A tyrosine on a helix of YafO, an mRNA interferase from Pseudomonadaceae, marks one end of a binding site that continues across hydrophobic strands to a loop with two adjacent prolines. A 65-residue minibinder lays two helices over this surface. All structures and outcomes here come from a prediction model, and real binding may differ.

Target sequence: MEDFRRYQASMREDLPDYFGYDAEYGSPREIAGCLEHIHLCIPPRKFPKYKKQFDRKCRKGDPENDVALVYTRGLLEPNRFCILGILVPDAHKQSNNNQLMLYLGRLARQFKYDN

Starting binder: MLTEKDKEKLKELAEILIEIFENEKKMLKKSNNPEDKKIFKEVMRSFRKFMERILEKMEEDKKEK

Folding the sequences together gives this model.
Amino acid sequence: MEDFRRYQASMREDLPDYFGYDAEYGSPREIAGCLEHIHLCIPPRKFPKYKKQFDRKCRKGDPENDVALVYTRGLLEPNRFCILGILVPDAHKQSNNNQLMLYLGRLARQFKYDN
Amino acid sequence: MLTEKDKEKLKELAEILIEIFENEKKMLKKSNNPEDKKIFKEVMRSFRKFMERILEKMEEDKKEK
């Protein structure tokens, strides 16, 4: 948890080499703005230093290493974060599972309304 | 062969999984949606497999002093 907390407290400047692209999920529409995710490498794998965070994504055709950490932030306290789930393997495919994403969205809303 | 930094990162991932489990347990106690318990059980299967994968990587290197 220390790497995640430091990464967020530094406003993403303290970027661990196994943390990658960090973005919001935009679909399904019901969870837009509720869920954020970070692409991960599983150590000893790491993202090359020359890659900007935006380019740190899983290669096509490598579902075993397609990993996403799903989290949200507080609504009233945006410095509070909640790690909600991890999508592994084939994180991109799992994010197309609406039932799963709606579940994570319900958890995210609960955290946001409580924080 | 894992470096000490690699072992620290794997430990970080294991701690993240434990935190996810604790967070989901708390939130499910407050949930009014009956489907949530079913989906949680499915998610827990994936978590267990991923934890096993992390622990296997750590054990492959555990003999070194």
């Amino acid at each position: 948890m220390e790497d995640f907390r430091r990464y967020q407290a530094s406003m993403r400047e303290d970027l661990p080499d196994y943390f990658g692209y960090d973005a919001e999920y935009g679909s399904p529409r019901e969870i837009a703005g509720c869920l954020e995710h970070i692409h991960l490498c599983i150590p000893p794998r790491k993202f090359p230093k020359y890659k900007k965070q935006f380019d740190r994504k899983c290669r096509k055709g490598d579902p075993e290493n397609d990993v996403a950490l799903v989290y949200t932030r507080g609504l009233l306290e945006p410095n509070r974060f909640c790690i909600l789930g991890i999508l592994v393997p084939d994180a991109h495919k799992q994010s197309n599972n609406n039932q799963l994403m709606l579940y994570l969205g319900r958890l995210a809303r609960q955290f946001k309304y409580d924080n | 062969m894992l470096t000490e930094k690699d072992k620290e990162k794997l430990k970080e991932l294991a701690e993240i999984l434990i935190e996810i489990f604790e967070n989901e347990k708390k939130m499910l106690k407050k949930s009014n949606n009956p489907e949530d318990k079913k989906i949680f059980k499915e998610v827990m299967r994936s978590f267990r497999k991923f934890m096993e994968r992390i622990l296997e990587k750590m054990e492959e290197d555990k003999k070194e002093k």

Each mutant alters the binder and is compared with the parent sequence, the best design up to that point.

## Mutant 1: K9Q

Binder Lys9, in the first helix, forms a salt bridge with target Asp17 and rests against Tyr18 and Pro43. With glutamine here, the design is superior by the score and becomes the parent sequence. Gln9 keeps the packing and hydrogen-bonds to target Asp17 and Lys46, while binder Lys5 takes over the salt bridge. A neutral amide probably suits a spot flanked by both charges.

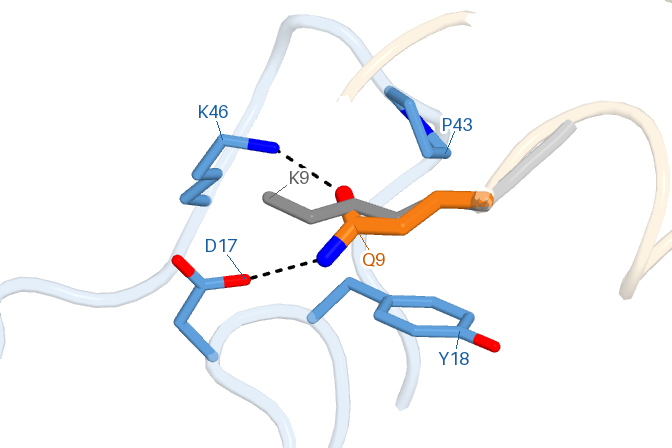
K9Q beside target Asp17, Tyr18, Pro43 and Lys46, with the old side chain gray, the new one orange and the target's residues blue. Only one of the repeated predictions is pictured each time, with dashes for its possible hydrogen bonds; only those that persist from model to model count as bonds in the text.

## Mutant 2: I39M and K49Y

In the second helix, Ile39 touches target Gln99 and Tyr103, while Lys49 has no lasting partner. By the score this mutant is superior, and both mutations carry forward. Met39 additionally reaches target Leu100, and Tyr49 lies against Val88 and Pro89. Covering more nonpolar surface is the likely benefit, though the two contributions cannot be separated.

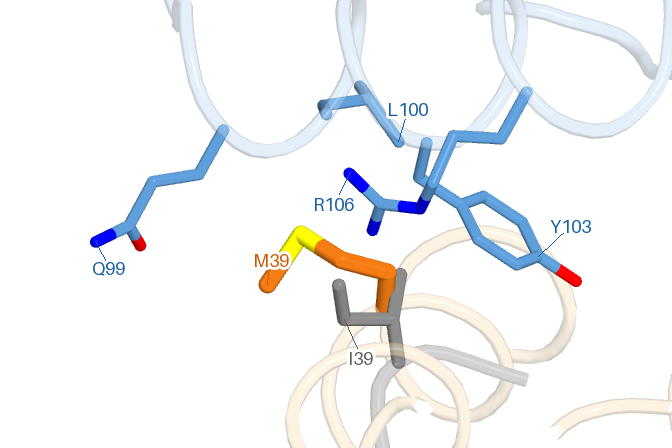
I39M with target Gln99, Leu100, Tyr103 and Arg106.

## Mutant 3: D6E and M27Y

Binder Asp6 touches target Pro44 and pairs with Lys46; Met27, far along the same helix, meets target Leu84, Leu107 and Gln110. The result is superior by the score and becomes the parent sequence. Glu6 keeps Pro44 but loses the salt bridge, and Gln9 also lets go of target Lys46. Tyr27 trades target Leu84 for Tyr103 and Arg106. Its broad ring may fit this helical face well, but it is not tested alone.

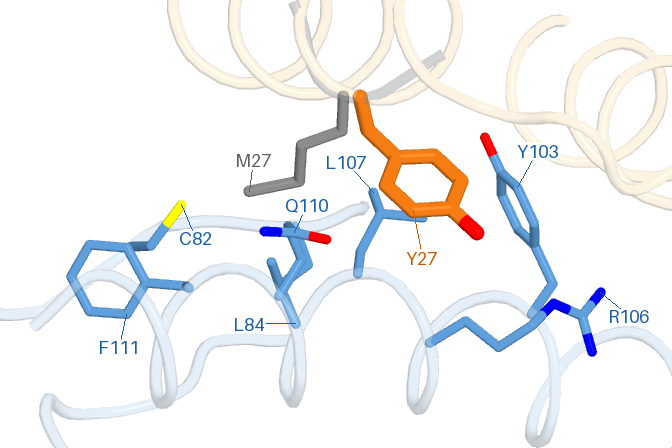
M27Y among target Leu84, Tyr103, Arg106, Leu107 and Gln110.

## Mutant 4: E12W and D36Y

Binder Glu12 hydrogen-bonds to the target backbone from Met1 to Phe4, and Asp36 touches target Tyr103 and forms a salt bridge with Arg106. The double mutant is inferior by the score. Trp12 leans on target Glu2 and Asp3 without those backbone bonds, and Tyr36 replaces the salt bridge with packing and a hydrogen bond. Both carboxylates seem well placed near positive charge, and losing either could explain the drop.

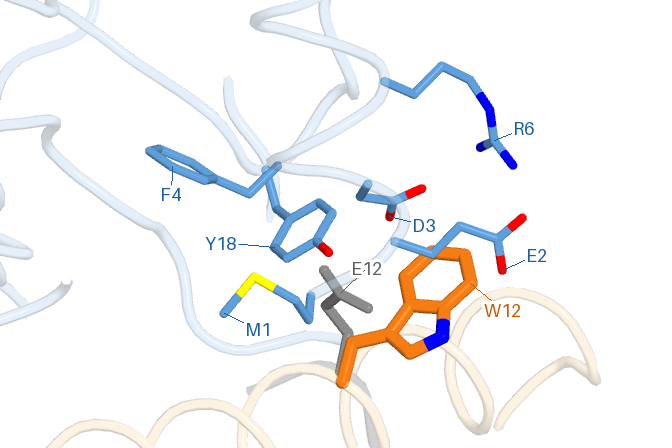
E12W near target Met1, Glu2, Asp3 and Phe4.

## Mutant 5: E8R

Binder Glu8 has no consistent contact with the target. Arginine leaves the design level by the score and is not kept. It forms a salt bridge with target Asp3 but also approaches the positive Arg6, so attraction and repulsion may cancel.

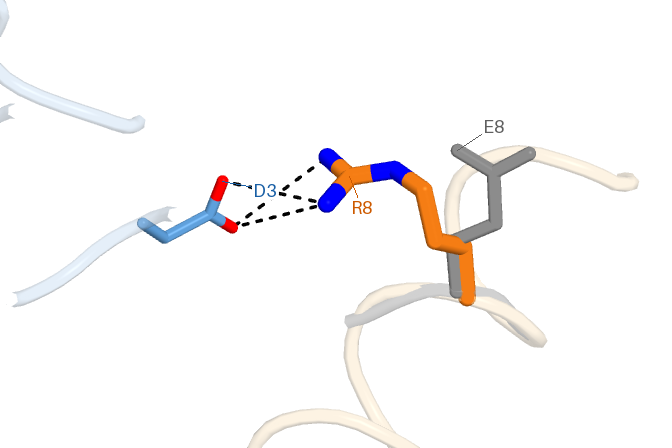
E8R beside target Asp3.

## Mutant 6: L17V and L28Y

Binder Leu17 sits against target Ile86, while Leu28 only grazes Tyr103. This pair proves inferior by the score. Neither new side chain holds a target contact, and binder Ser46 loses its packing against Ile86 and Val88. Valine may be too short to reach the strand, although the mutation at 28 could also contribute.

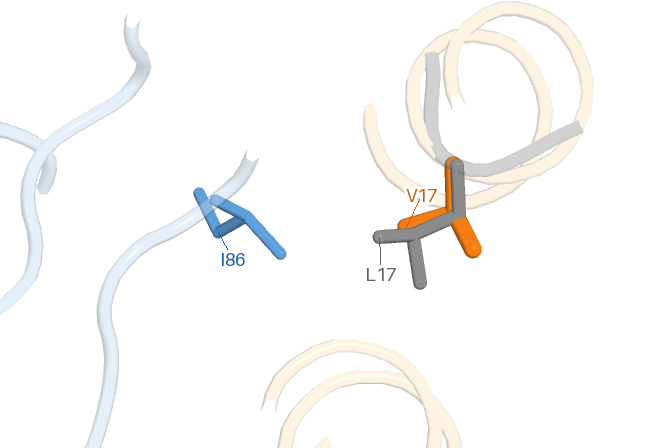
L17V near target Ile86.

## Mutant 7: L10N and R53W

Binder Leu10 and Arg53 lie against neighboring target loop residues, Pro43 and Ile42 respectively. By the score, the mutant is far inferior. Asn10 merely brushes the loop, Trp53 contacts target Ile42 and Glu64, and binder Phe50 loses Val67. A small polar residue at 10 may leave the proline poorly covered, or the bulky indole may disturb nearby packing.

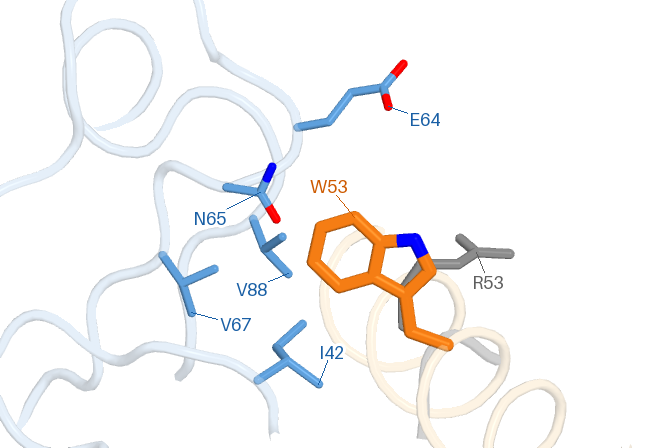
R53W with target Ile42, Glu64, Asn65, Val67 and Val88.

## Mutant 8: K7T

Binder Lys7 makes no regular contact with the target. The score is essentially unchanged with threonine, and the parent sequence stays. Thr7 finds no partner either, as expected for a position outside the interface.

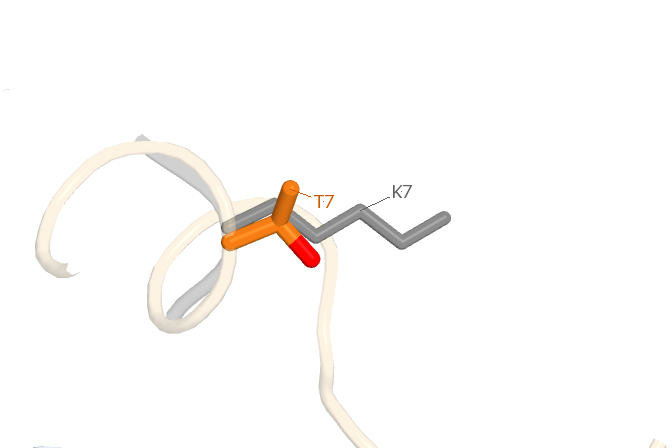
K7T, with no target residue close enough to draw.

## Mutant 9: L13P and D36A

Binder Leu13 nestles against target Tyr18 and Pro43, and Asp36 pairs with target Arg106. This combination is far inferior by the score. Pro13 loses contact, and binder Leu2, Lys5 and Glu6 come away too, suggesting that proline distorts the first helix. Ala36 still touches target Tyr103 but cannot form the salt bridge, which may add to the cost.

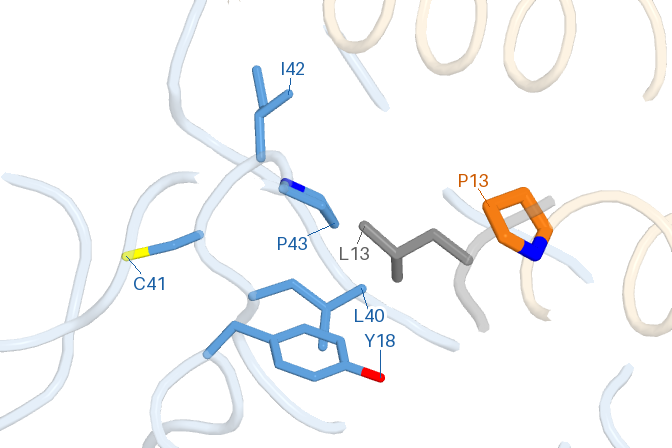
L13P near target Tyr18 and residues Leu40 to Pro43.

## Mutant 10: F50A

Binder Phe50 covers a hydrophobic patch formed by target Ile42, Val67, Ile86 and Val88. The alanine mutant is comparable by the score and is not adopted. Ala50 only skims Ile86 and Val88, and binder Leu13 shifts from Tyr18 and Pro43 to Ile42. The contacts do not explain why so much packing can go at no clear cost.

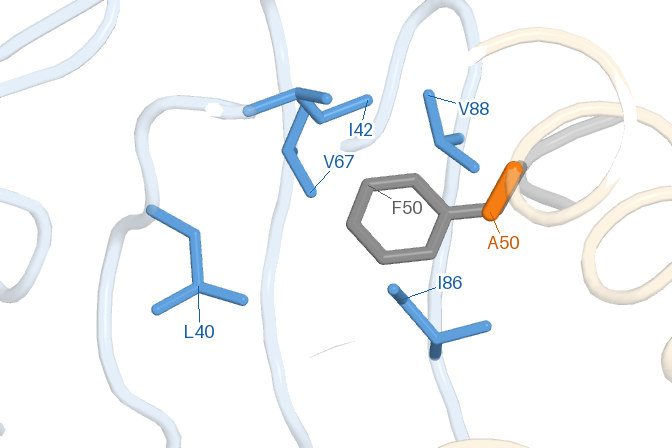
F50A facing target Ile42, Val67, Ile86 and Val88.

## Mutant 11: L10V and E15V

Binder Leu10 touches target Pro43, and Glu15 hydrogen-bonds to the backbone of target Met1. With two valines, the design is inferior by the score. Each retains its neighbor, but the hydrogen bond disappears and binder Leu13 slips off Pro43. The lost bond may matter, as may valine's low preference for helices.

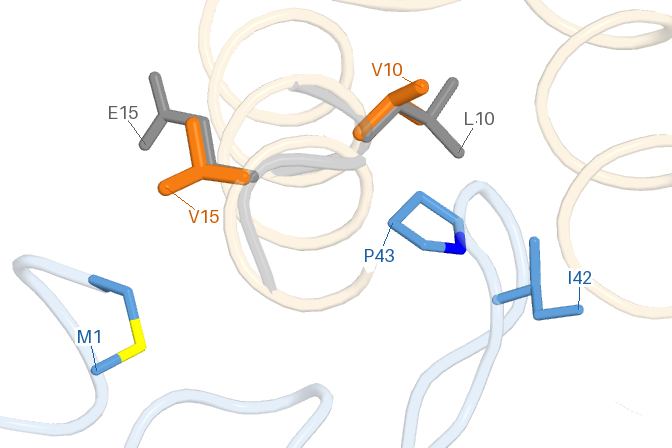
L10V and E15V with target Met1, Ile42 and Pro43.

## Mutant 12: Q9N and Y49S

Binder Gln9 bonds to target Asp17 and touches Tyr18 and Pro43, while Tyr49 covers target Val88 and Pro89. Shortening both gives a design far inferior by the score. Asn9 loses Asp17 and Tyr18, Ser49 hardly reaches its partners, and binder Leu13 loses its packing too. Reach appears important at one or both positions.

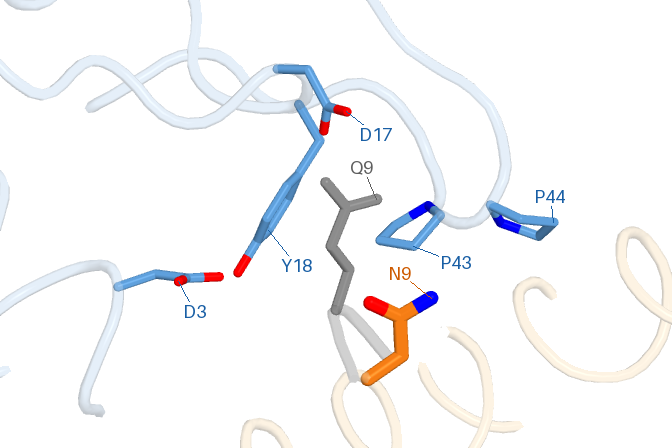
Q9N near target Asp17, Tyr18, Pro43 and Pro44.

## Mutant 13: K57I

Binder Lys57, late in the second helix, rests on target Pro44. Isoleucine scores about the same and is not carried forward. It keeps that contact, and binder Arg53 gains hydrogen bonds to target Glu64 and Asn65 without evident benefit. The lysine's charge seems dispensable.

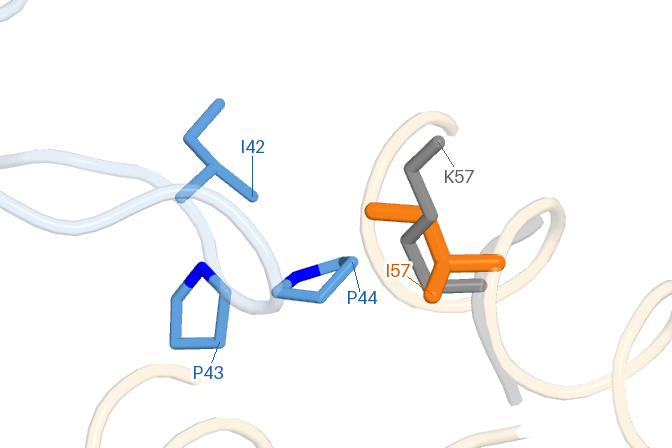
K57I beside target Ile42, Pro43 and Pro44.

## Mutant 14: L13Y and F40L

Binder Leu13 lies against target Tyr18 and Pro43, whereas Phe40 makes only glancing contact with Tyr103. The outcome is inferior by the score. Leu40 has no stable partner, while Tyr13 keeps target Tyr18, reaches Leu40 and bonds to the Cys41 backbone. Yet it leaves Pro43, and the binder's contacts from Leu2 and Glu6 to Pro44 and from Gln9 to Asp17 vanish. The larger ring may displace this end of the helix.

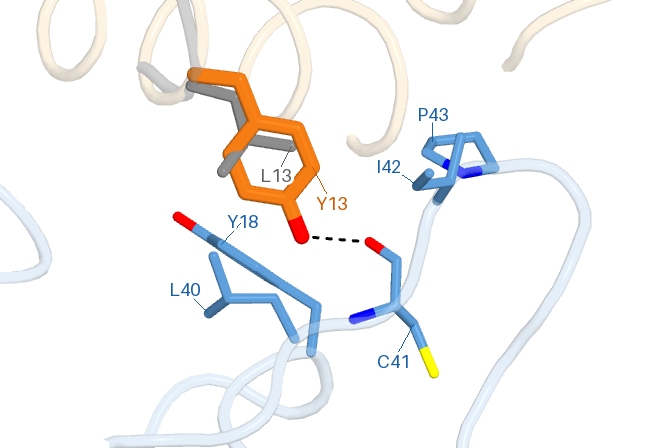
L13Y among target Tyr18, Leu40, Cys41, Ile42 and Pro43.

## Mutant 15: L13Y and S46R

The mutation of Leu13, which touches target Tyr18 and Pro43, is now paired with one at Ser46, which touches target Ile86 and Val88 and hydrogen-bonds to Gln94 and the Val88 backbone. By the score, this mutant is inferior to the parent sequence. Arg46 keeps target Gln94 and reaches Leu100 but abandons Ile86 and Val88. The first helix rearranges as in mutant 14, making Tyr13 a plausible common cause.

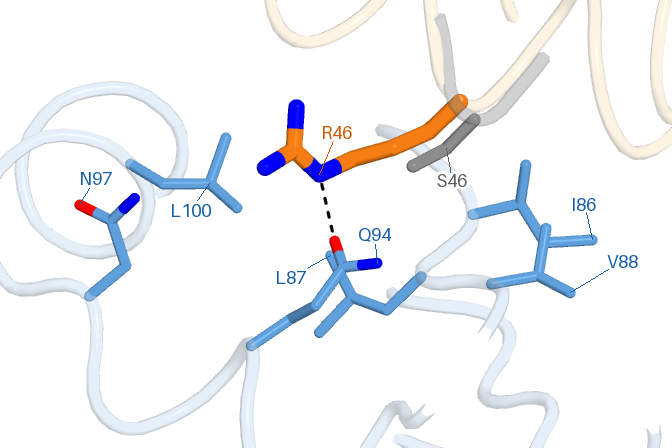
S46R near target Ile86, Val88, Gln94 and Leu100.

## Mutant 16: K57E

This mutation reverses the charge of binder Lys57, the neighbor of target Pro44. The design is on a par by the score, so the parent sequence stands. Glu57 keeps the contact, and binder Arg53 again bonds to target Glu64 and Asn65. Position 57 appears indifferent to charge.

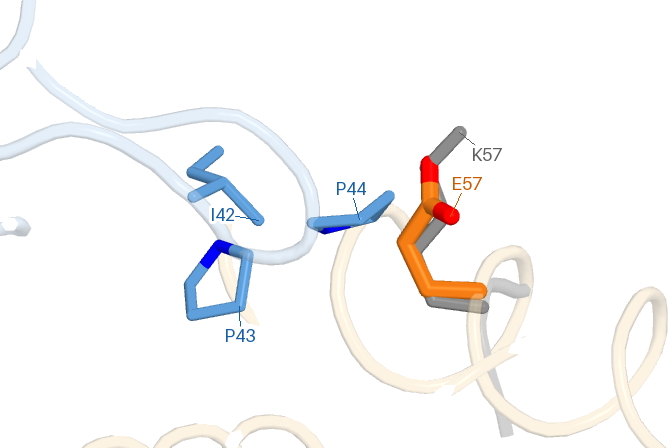
K57E beside target Ile42, Pro43 and Pro44.

## What the predictions favor

The best design is mutant 3, carrying D6E, K9Q, M27Y, I39M and K49Y. It is far superior to the start by the score, and its interface is predicted with confidence.

Final binder: MLTEKEKEQLKELAEILIEIFENEKKYLKKSNNPEDKKMFKEVMRSFRYFMERILEKMEEDKKEK

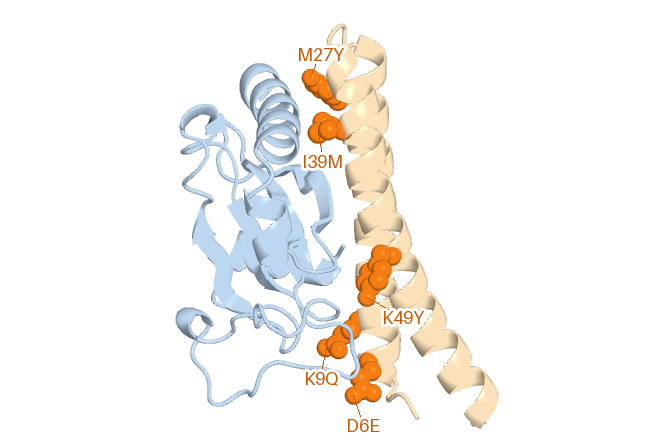
The final complex, with the target pale blue, the binder pale orange and the side chains that differ from the start as orange spheres.

Near target Asp17, Tyr18 and Pro43, the predictions favor glutamine at binder position 9 and leucines at 10 and 13. They also favor keeping binder Glu12 and Glu15 against the target's N-terminal backbone, and Asp36 opposite Arg106. Binder Tyr27 and Met39 cover the helix around target Tyr103, while Leu17, a small polar Ser46 and Tyr49 cover Ile86 to Pro89. Apart from Gln9, these preferences rest on paired mutations. Binder Ile16, Ile20, Asn23 and Glu24 also contact the target but remain untested.

Binder positions 7, 8, 50 and 57 tolerate the replacements tried. The modelled results argue against proline or tyrosine at 13, shorter side chains at 9, 10, 17 and 49, and trading the interface carboxylates for uncharged residues.